# Side-chain requirements for a nanobody against an anti-sigma factor antagonist

The site considered here, on an anti-sigma factor antagonist, poses a problem of mixed chemistry. Its helices and loops expose aliphatic and aromatic side chains alongside a serine hydroxyl and polar backbone groups. A binder must cover the nonpolar surface while supplying hydrogen-bond partners to the polar groups it shields from water.

Target sequence: MQATMQQDGSKAIIKLSGSFTFEVHREFKQVTNSALERNDITALEIDLGDVDYMDSAALGMLLLLNERSAGRKISLVNCKGTVRSVLDIANFSKIFEIH

Starting nanobody (VHH) sequence: EVQLVESGGGVVQPGRSLRLSCAASGFEISGDIISWVRQAPGKGLEWIGDIFSNGLISYNPSLKSLVTISRDDSTNTLYLQMNSLRAEDTAIYYCAKFKFLGGSFDELWGKGTLVTVSS

Modelled complex:
């Protein structure tokens, strides 16, 4: 998995590519913590458009991110294929804004 | 009591097949996400695959050609079929249950079953 972060105003955009799995949990936590530590960030956007595989541990990591974000808005964008299907099954639209 | 109990592990020769079972009690496996996960000696956890409440099965791409996950709702049991076993498939194999409701995350793990692939 590769993860990049960009800032657009008060929004951090984190783009993931490849496999979003338990194996990368430290990298995911590090990049998202880097965004959350910035005082001028009020929203996070997680771009899953280039993610081709996501295990159930990744779902748990997204929930933990929501808890760490302390009320900041988190959007999951470009969700398609199997990724969108598993997010729908897990009812993640009740927790996250899904594009 | 809510439990997951894995069975079917043991010593097998390379190239052979093995089927593992995960018996659930205290809940219906069709209502949750159930996973097969393994841990080889000295390594971290590796997800093998997930079966979702609607029956969708999603496999780790590196293992997809070697494994099959199935579920028997009438016996409340999940299976992992492994083919063409290799020495690197030696691991403790766990089944685990995950529930994602109301923003909360609940997990339950079995005790694991050891698979040793050795000539």
């Amino acid at each position: 998995m590769q993860a990049t972060m960009q800032q657009d105003g008060s929004k951090a955009i984190i783009k993931l590519s490849g496999s979003f799995t338990f194996e990368v949990h430290r990298e995911f936590k590090q990049v998202t913590n880097s965004a959350l530590e910035r005082n001028d960030i009020t929203a996070l956007e997680i771009d899953l458009g280039d993610v081709d595989y996501m295990d159930s541990a990744a779902l748990g990591m997204l929930l933990l991110l929501n808890e760490r974000s302390a009320g900041r808005k988190i959007s999951l964008v470009n969700c398609k294929g199997t990724v969108r299907s598993v997010l729908d099954i897990a009812n993640f639209s009740k927790i996250f804004e899904i594009h | 009591e809510v439990q997951l109990v894995e069975s079917g592990g043991g010593v097998v020769q390379p190239g052979r097949s093995l089927r593992l079972s995960c018996a659930a009690s205290g809940f219906e496996i069709s209502g949750d996400i159930i996973s097969w996960v393994r841990q080889a000696p000295g390594k971290g956890l590796e997800w093998i695959g997930d079966i979702f409440s609607n029956g969708l099965i999603s496999y780790n791409p590196s293992l997809k050609s070697l494994v099959t996950i199935s579920r028997d709702d009438s016996t409340n049991t999940l299976y992992l079929q492994m083919n063409s076993l290799r020495a690197e498939d030696t691991a403790i194999y766990y089944c685990a249950k995950f529930k994602f409701l109301g923003g909360s995350f609940d997990e339950l793990w079995g005790k694991g079953t050891l698979v040793t692939v050795s000539s």

All structures and binding outcomes below are computed predictions, not measurements. Residues are numbered sequentially along each chain, without an antibody numbering scheme. Each candidate is made from, and compared with, the best design so far, called the parent.

## 1. S35L/F100W

The candidate S35L/F100W ranks far worse than the starting design. In the parent, S35 of CDR1 hydrogen-bonds to target S56, while F100 of CDR3 rests against target L59, L63 and F92. Leucine removes the hydroxyl and tryptophan adds bulk. Either could be responsible, and the candidate has no reliable modelled pose to distinguish them.

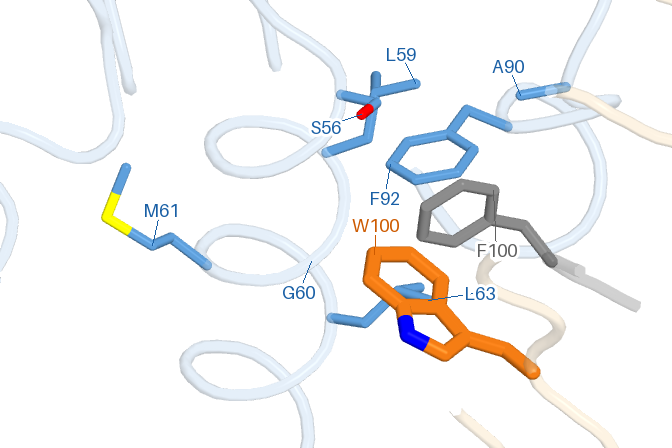
F100W is overlaid on the parent's pose near target L59, L63 and F92, with the old side chain gray, the new one orange and target residues blue. These views use one predicted model apiece and draw its polar contacts as dashes; some don't hold up in repeat predictions, and the text doesn't count them.

## 2. S53F/F105L

Predicted affinity is lower with S53F/F105L. The parent's S53, in CDR2, only grazes target I89, whereas its F105, in CDR3, covers target G60 and L63. A broad ring may fill the space over a glycine better than leucine does, but the candidate's placement is uncertain and the added phenylalanine could also contribute.

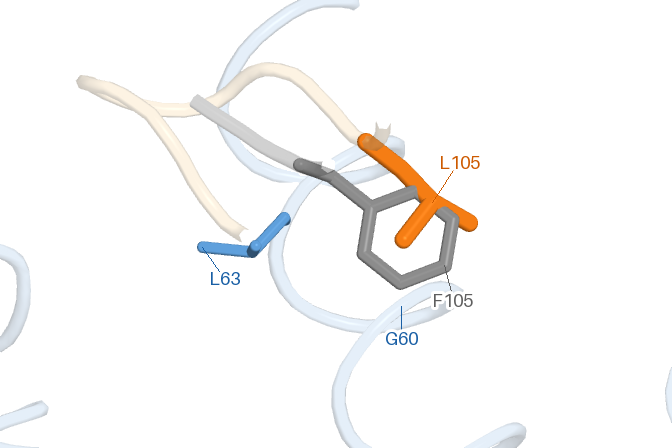
F105L is shown beside target G60 and L63.

## 3. F100E

On its own, F100E ranks far worse, and no dependable complex emerges. Glutamate would bring a carboxylate into the patch formed by target L59, L63 and F92. The likely cost is stripping water from a charge that these nonpolar neighbours cannot stabilise.

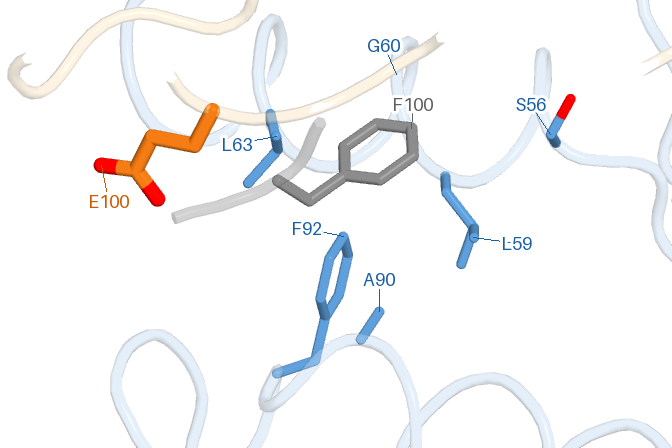
F100E is superimposed on the parent's pose among target L59, L63 and F92.

## 4. F52R

The replacement F52R gives much lower predicted affinity. F52 of CDR2 lies against target V86 and I89 in the parent, while the arginine variant cannot be placed with confidence. A flexible, charged side chain is probably a poor match for this aliphatic helix face.

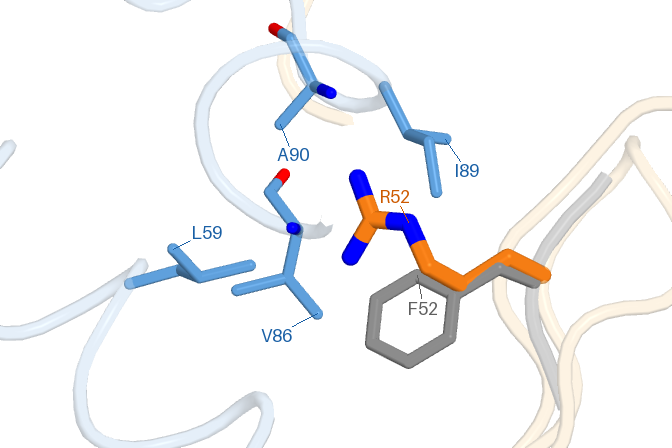
F52R is laid onto the parent's pose next to target V86 and I89.

## 5. I33T/D50N

Together, I33T/D50N rank far worse, leaving the binding geometry unresolved. The parent's I33, in CDR1, lightly brushes target S56 and L59, and its D50, in CDR2, hydrogen-bonds to both the backbone and the side chain of S56. Asparagine exchanges a charged acceptor for a neutral amide, which may disrupt that arrangement, although the effect of threonine cannot be separated.

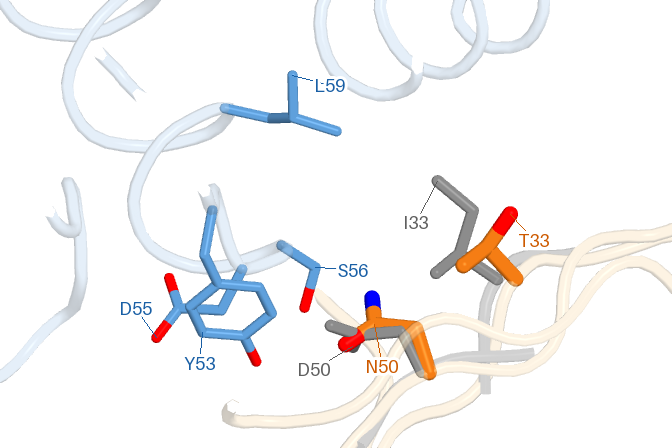
I33T and D50N appear on the parent's pose with target D55, S56 and L59.

## 6. D50E/F52Y

Predicted affinity falls sharply for D50E/F52Y. Both replacements are conservative: one lengthens the acid that bonds to target S56, and the other adds a hydroxyl to the ring against target V86 and I89. No trustworthy pose results, and this pair alone cannot show which change is costly.

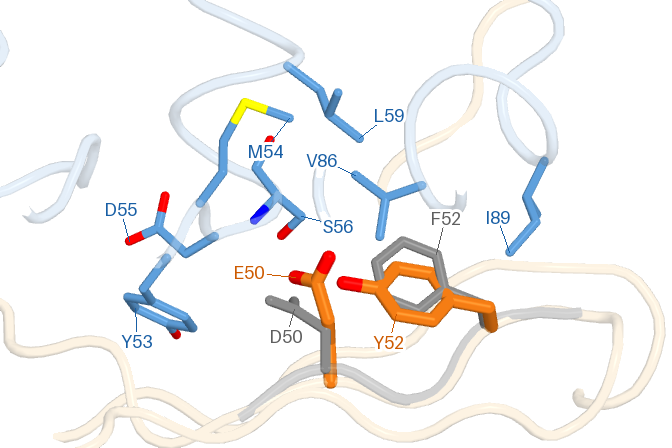
D50E and F52Y are overlaid on the parent's pose near target S56, V86 and I89.

## 7. F100S

With F100S, the design ranks far worse and lacks a well-defined complex. Serine is too short and polar to replace the ring's contacts with target L59, L63 and F92. Since it is uncharged, the result suggests that losing nonpolar coverage is damaging even without the charge of F100E.

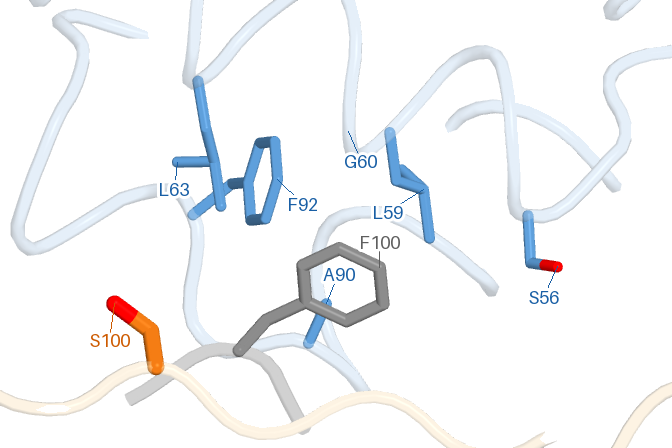
F100S is drawn on the parent's pose facing target L59, L63 and F92.

## 8. S53Y

The candidate S53Y ranks about the same as the parent and is not carried forward. Where serine scarcely reaches target I89, tyrosine lies against it and hydrogen-bonds to its backbone. The added contacts bring no clear predicted benefit, perhaps because desolvating and ordering the larger side chain offsets them.

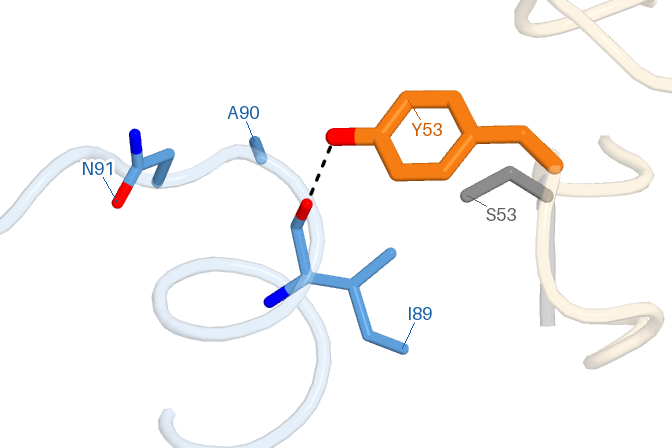
S53Y is shown with target I89, A90 and N91.

## 9. L56V

Shortening a CDR2 side chain by L56V lowers predicted affinity. The binder's leucine makes glancing contact with target S85, V86 and I89, whereas valine maintains no consistent contact with the target. Reach appears to matter here, even for a light interaction.

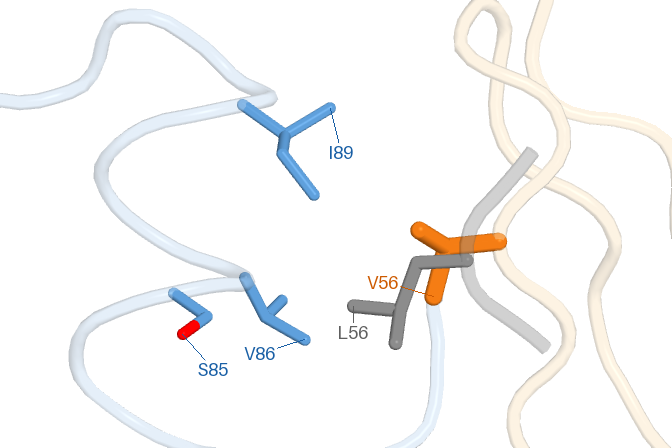
L56V is shown alongside target S85, V86 and I89.

## 10. S35N

S35N ranks far worse than the parent. The binder's serine hydrogen-bonds to target S56, and although asparagine can also form such bonds, the variant finds no convincing pose. Polarity alone seems insufficient, and the larger amide may not fit where the hydroxyl does.

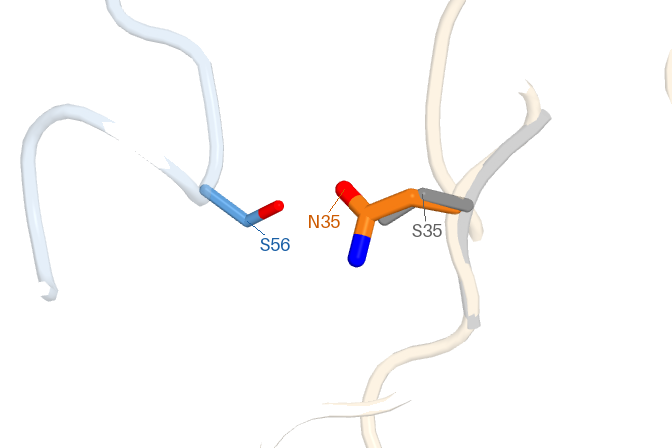
S35N is superimposed on the parent's pose beside target S56.

## 11. I33Y/F98H

For I33Y/F98H, predicted affinity is much lower. Binder I33 and F98, the latter in CDR3, both sit at the fringe of target S56 in the parent. Tyrosine could crowd this region and histidine could make it too polar, but with two changes and an uncertain pose neither explanation is established.

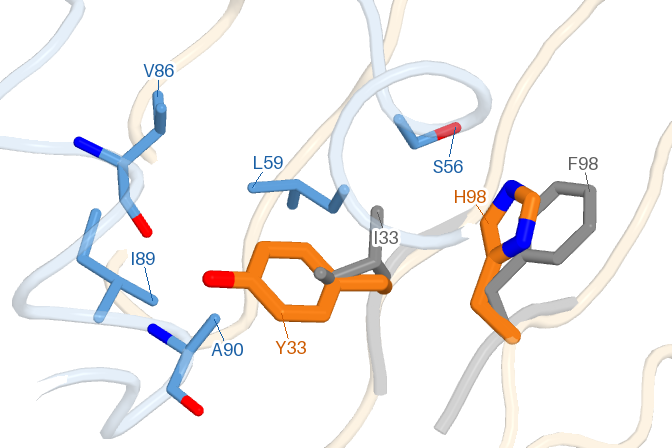
I33Y and F98H are placed on the parent's pose near target S56, L59 and I89.

## 12. F98D

The single replacement F98D ranks far worse, with no reliable placement on the target. The phenylalanine's marginal contact with target S56 does not explain so large a loss. The ring may support the nanobody's own structure, or an additional acid may be unfavourable near the serine that binder D50 already engages.

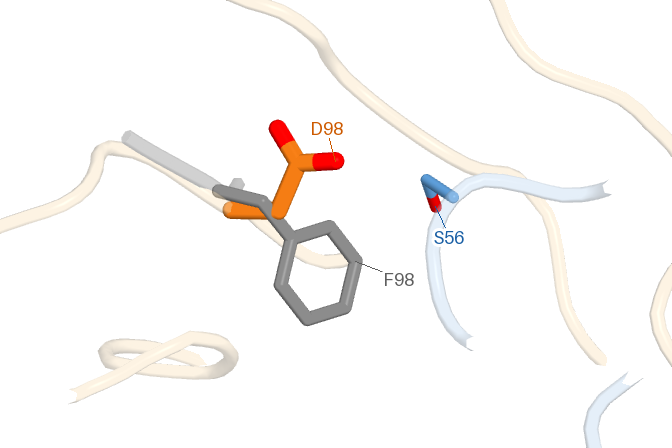
F98D is overlaid on the parent's pose next to target S56.

## 13. D50E

Taken alone, D50E gives far lower predicted affinity. Glutamate keeps the charge of the aspartate that bonds to target S56, yet the complex is no longer confidently modelled. Its extra methylene probably moves the carboxylate out of register with the serine's backbone and hydroxyl. This replacement would suffice to account for the loss in candidate 6.

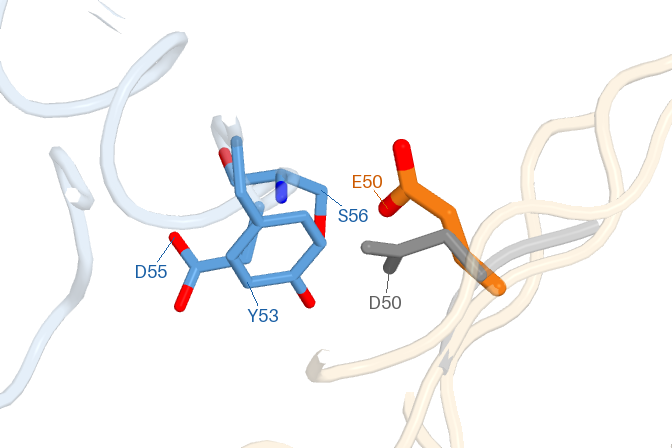
D50E is drawn on the parent's pose with target Y53, D55 and S56.

## 14. I34L/S58N

The candidate I34L/S58N ranks better and becomes the parent. In CDR2, S58 only skims target Y53, M54 and T82, whereas N58 lies against Y53 and hydrogen-bonds to the backbone of M54. Binder position 34, in CDR1, has no persistent target contact before or after. The longer reach of the amide is a plausible source of the gain, but an indirect contribution from leucine cannot be excluded.

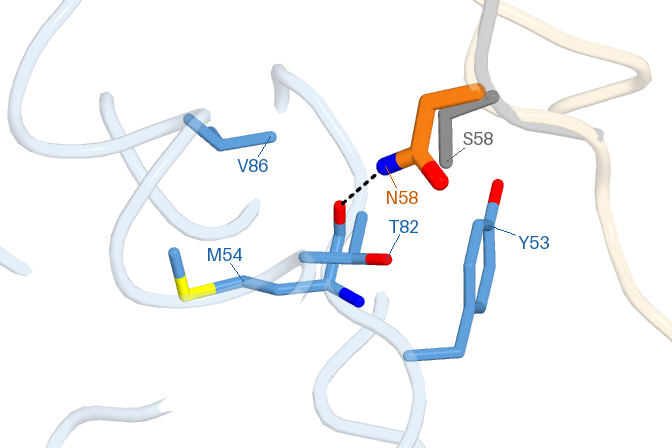
S58N is shown with target Y53, M54 and T82.

## 15. N58K/F105L

Against the new parent, N58K/F105L ranks far worse and yields no credible pose. Lysine removes the amide that bonds to the backbone of target M54, and leucine removes the ring over target G60 and L63. F105L also occurs in candidate 2, which casts suspicion on it, though neither candidate isolates its effect.

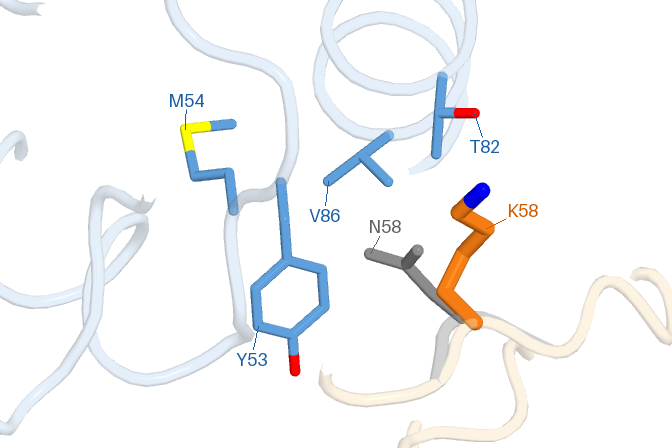
N58K is laid onto the parent's pose near target Y53, M54 and T82.

## 16. F100I

Predicted affinity is essentially unchanged by F100I, so the parent keeps phenylalanine. Isoleucine preserves contact with target L63 and F92 and trades L59 for A90. Set beside the glutamate and serine variants, this suggests that the position needs a substantial hydrophobic side chain, which need not be aromatic.

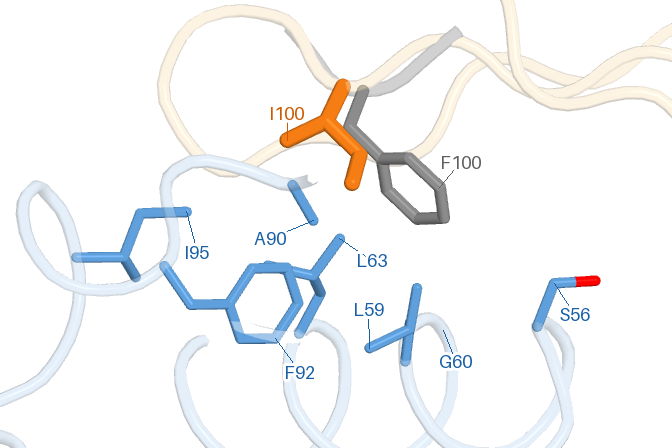
F100I is shown among target L59, L63, A90 and F92.

## 17. Y59F/G103I

Y59F/G103I ranks worse than the parent. Binder position 59, in CDR2, retains its slight contact with target Y53. In CDR3, isoleucine brushes target L63 and I95 as glycine does, and also reaches N66. Elsewhere, binder E46 now lies close to target E23. Repulsion between these acids, the lost hydroxyl or reduced loop flexibility could each contribute.

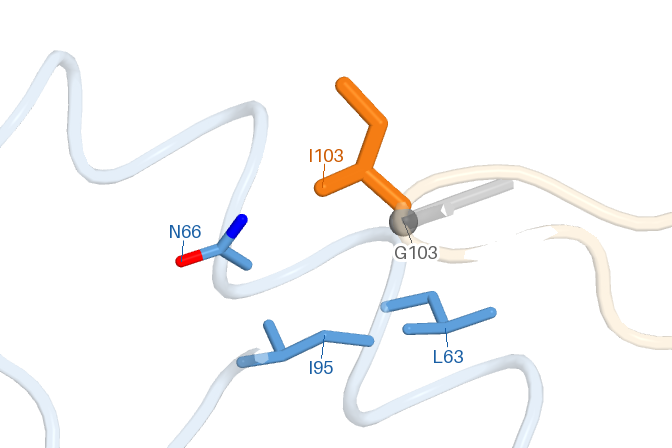
G103I is shown beside target L63, N66 and I95.

## 18. F52I/F105N

Predicted affinity drops steeply with F52I/F105N, and the pose becomes uncertain. The candidate loses the ring against target V86 and I89 as well as the ring over target G60 and L63. Isoleucine's branched shape may fit the first surface poorly, and asparagine's polarity the second, but their shares of the loss are unknown.

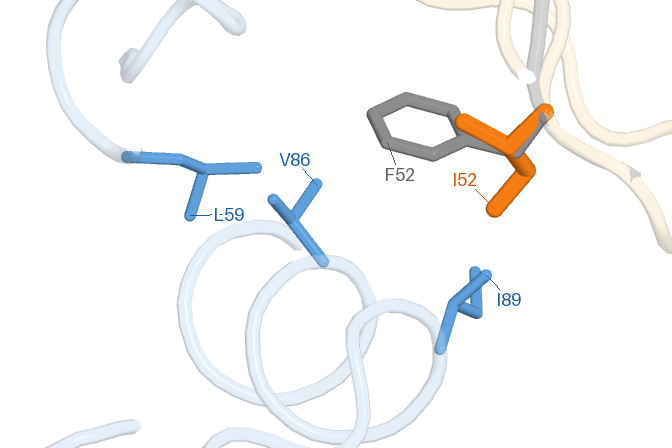
F52I is superimposed on the parent's pose near target L59, V86 and I89.

## 19. F52Y

By itself, F52Y ranks better and is carried forward. Tyrosine rests on target V86 and I89 just as phenylalanine does, so these contacts do not explain the gain. The result supports the inference that D50E drives the loss in candidate 6, although the parents differ. A favourable replacement can thus be hidden by its partner.

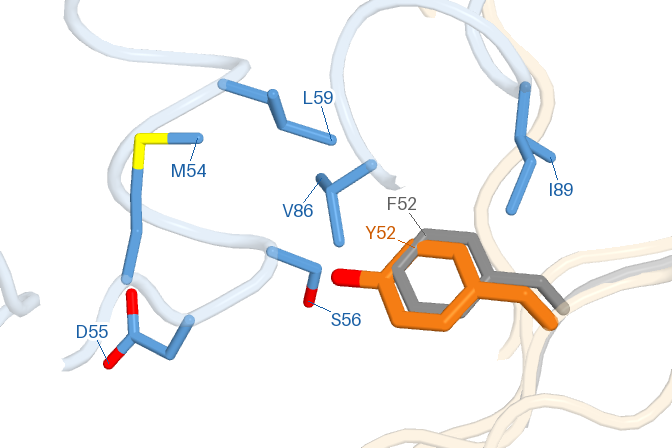
F52Y is shown with target S56, L59, V86 and I89.

## The resulting design and what the site favours

The best design carries I34L/F52Y/S58N. It ranks far better than the start, and its interface is predicted with confidence.

Final sequence: EVQLVESGGGVVQPGRSLRLSCAASGFEISGDILSWVRQAPGKGLEWIGDIYSNGLINYNPSLKSLVTISRDDSTNTLYLQMNSLRAEDTAIYYCAKFKFLGGSFDELWGKGTLVTVSS

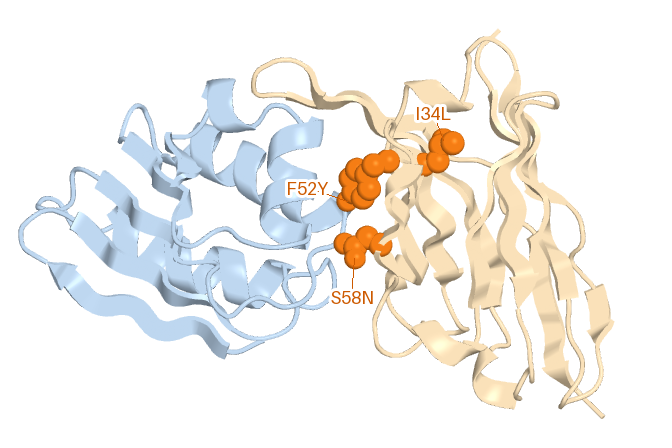
The whole final complex is shown with the target pale blue, the binder pale orange and the side chains that differ from the start as orange spheres.

The predictions favour short, precisely placed polar groups around target S56, namely serine at binder position 35 and aspartate at 50. Even modest enlargement to asparagine or glutamate, respectively, is strongly disfavoured. Asparagine at binder position 58 adds a bond to the backbone of target M54, though its benefit is seen only together with L34.

Around this polar centre, the predictions favour nonpolar coverage. The binder does best with an aromatic ring at 52, preferably tyrosine, against target V86 and I89, and with leucine rather than valine at 56, which joins binder N54 against I89 in the final complex. Phenylalanine or isoleucine serves at binder position 100, and F105 is best retained over target G60 and L63, on evidence from paired replacements only. The framework also carries part of the interface, untested by replacement: L45 and W47 meet target F22, W47 hydrogen-bonds to target S56, and N60 and P61 lie against target Y53.

The changes to avoid, according to these predictions, are charged side chains at binder positions 52, 98 and 100, a small polar residue at 100, and added length at 35 or 50.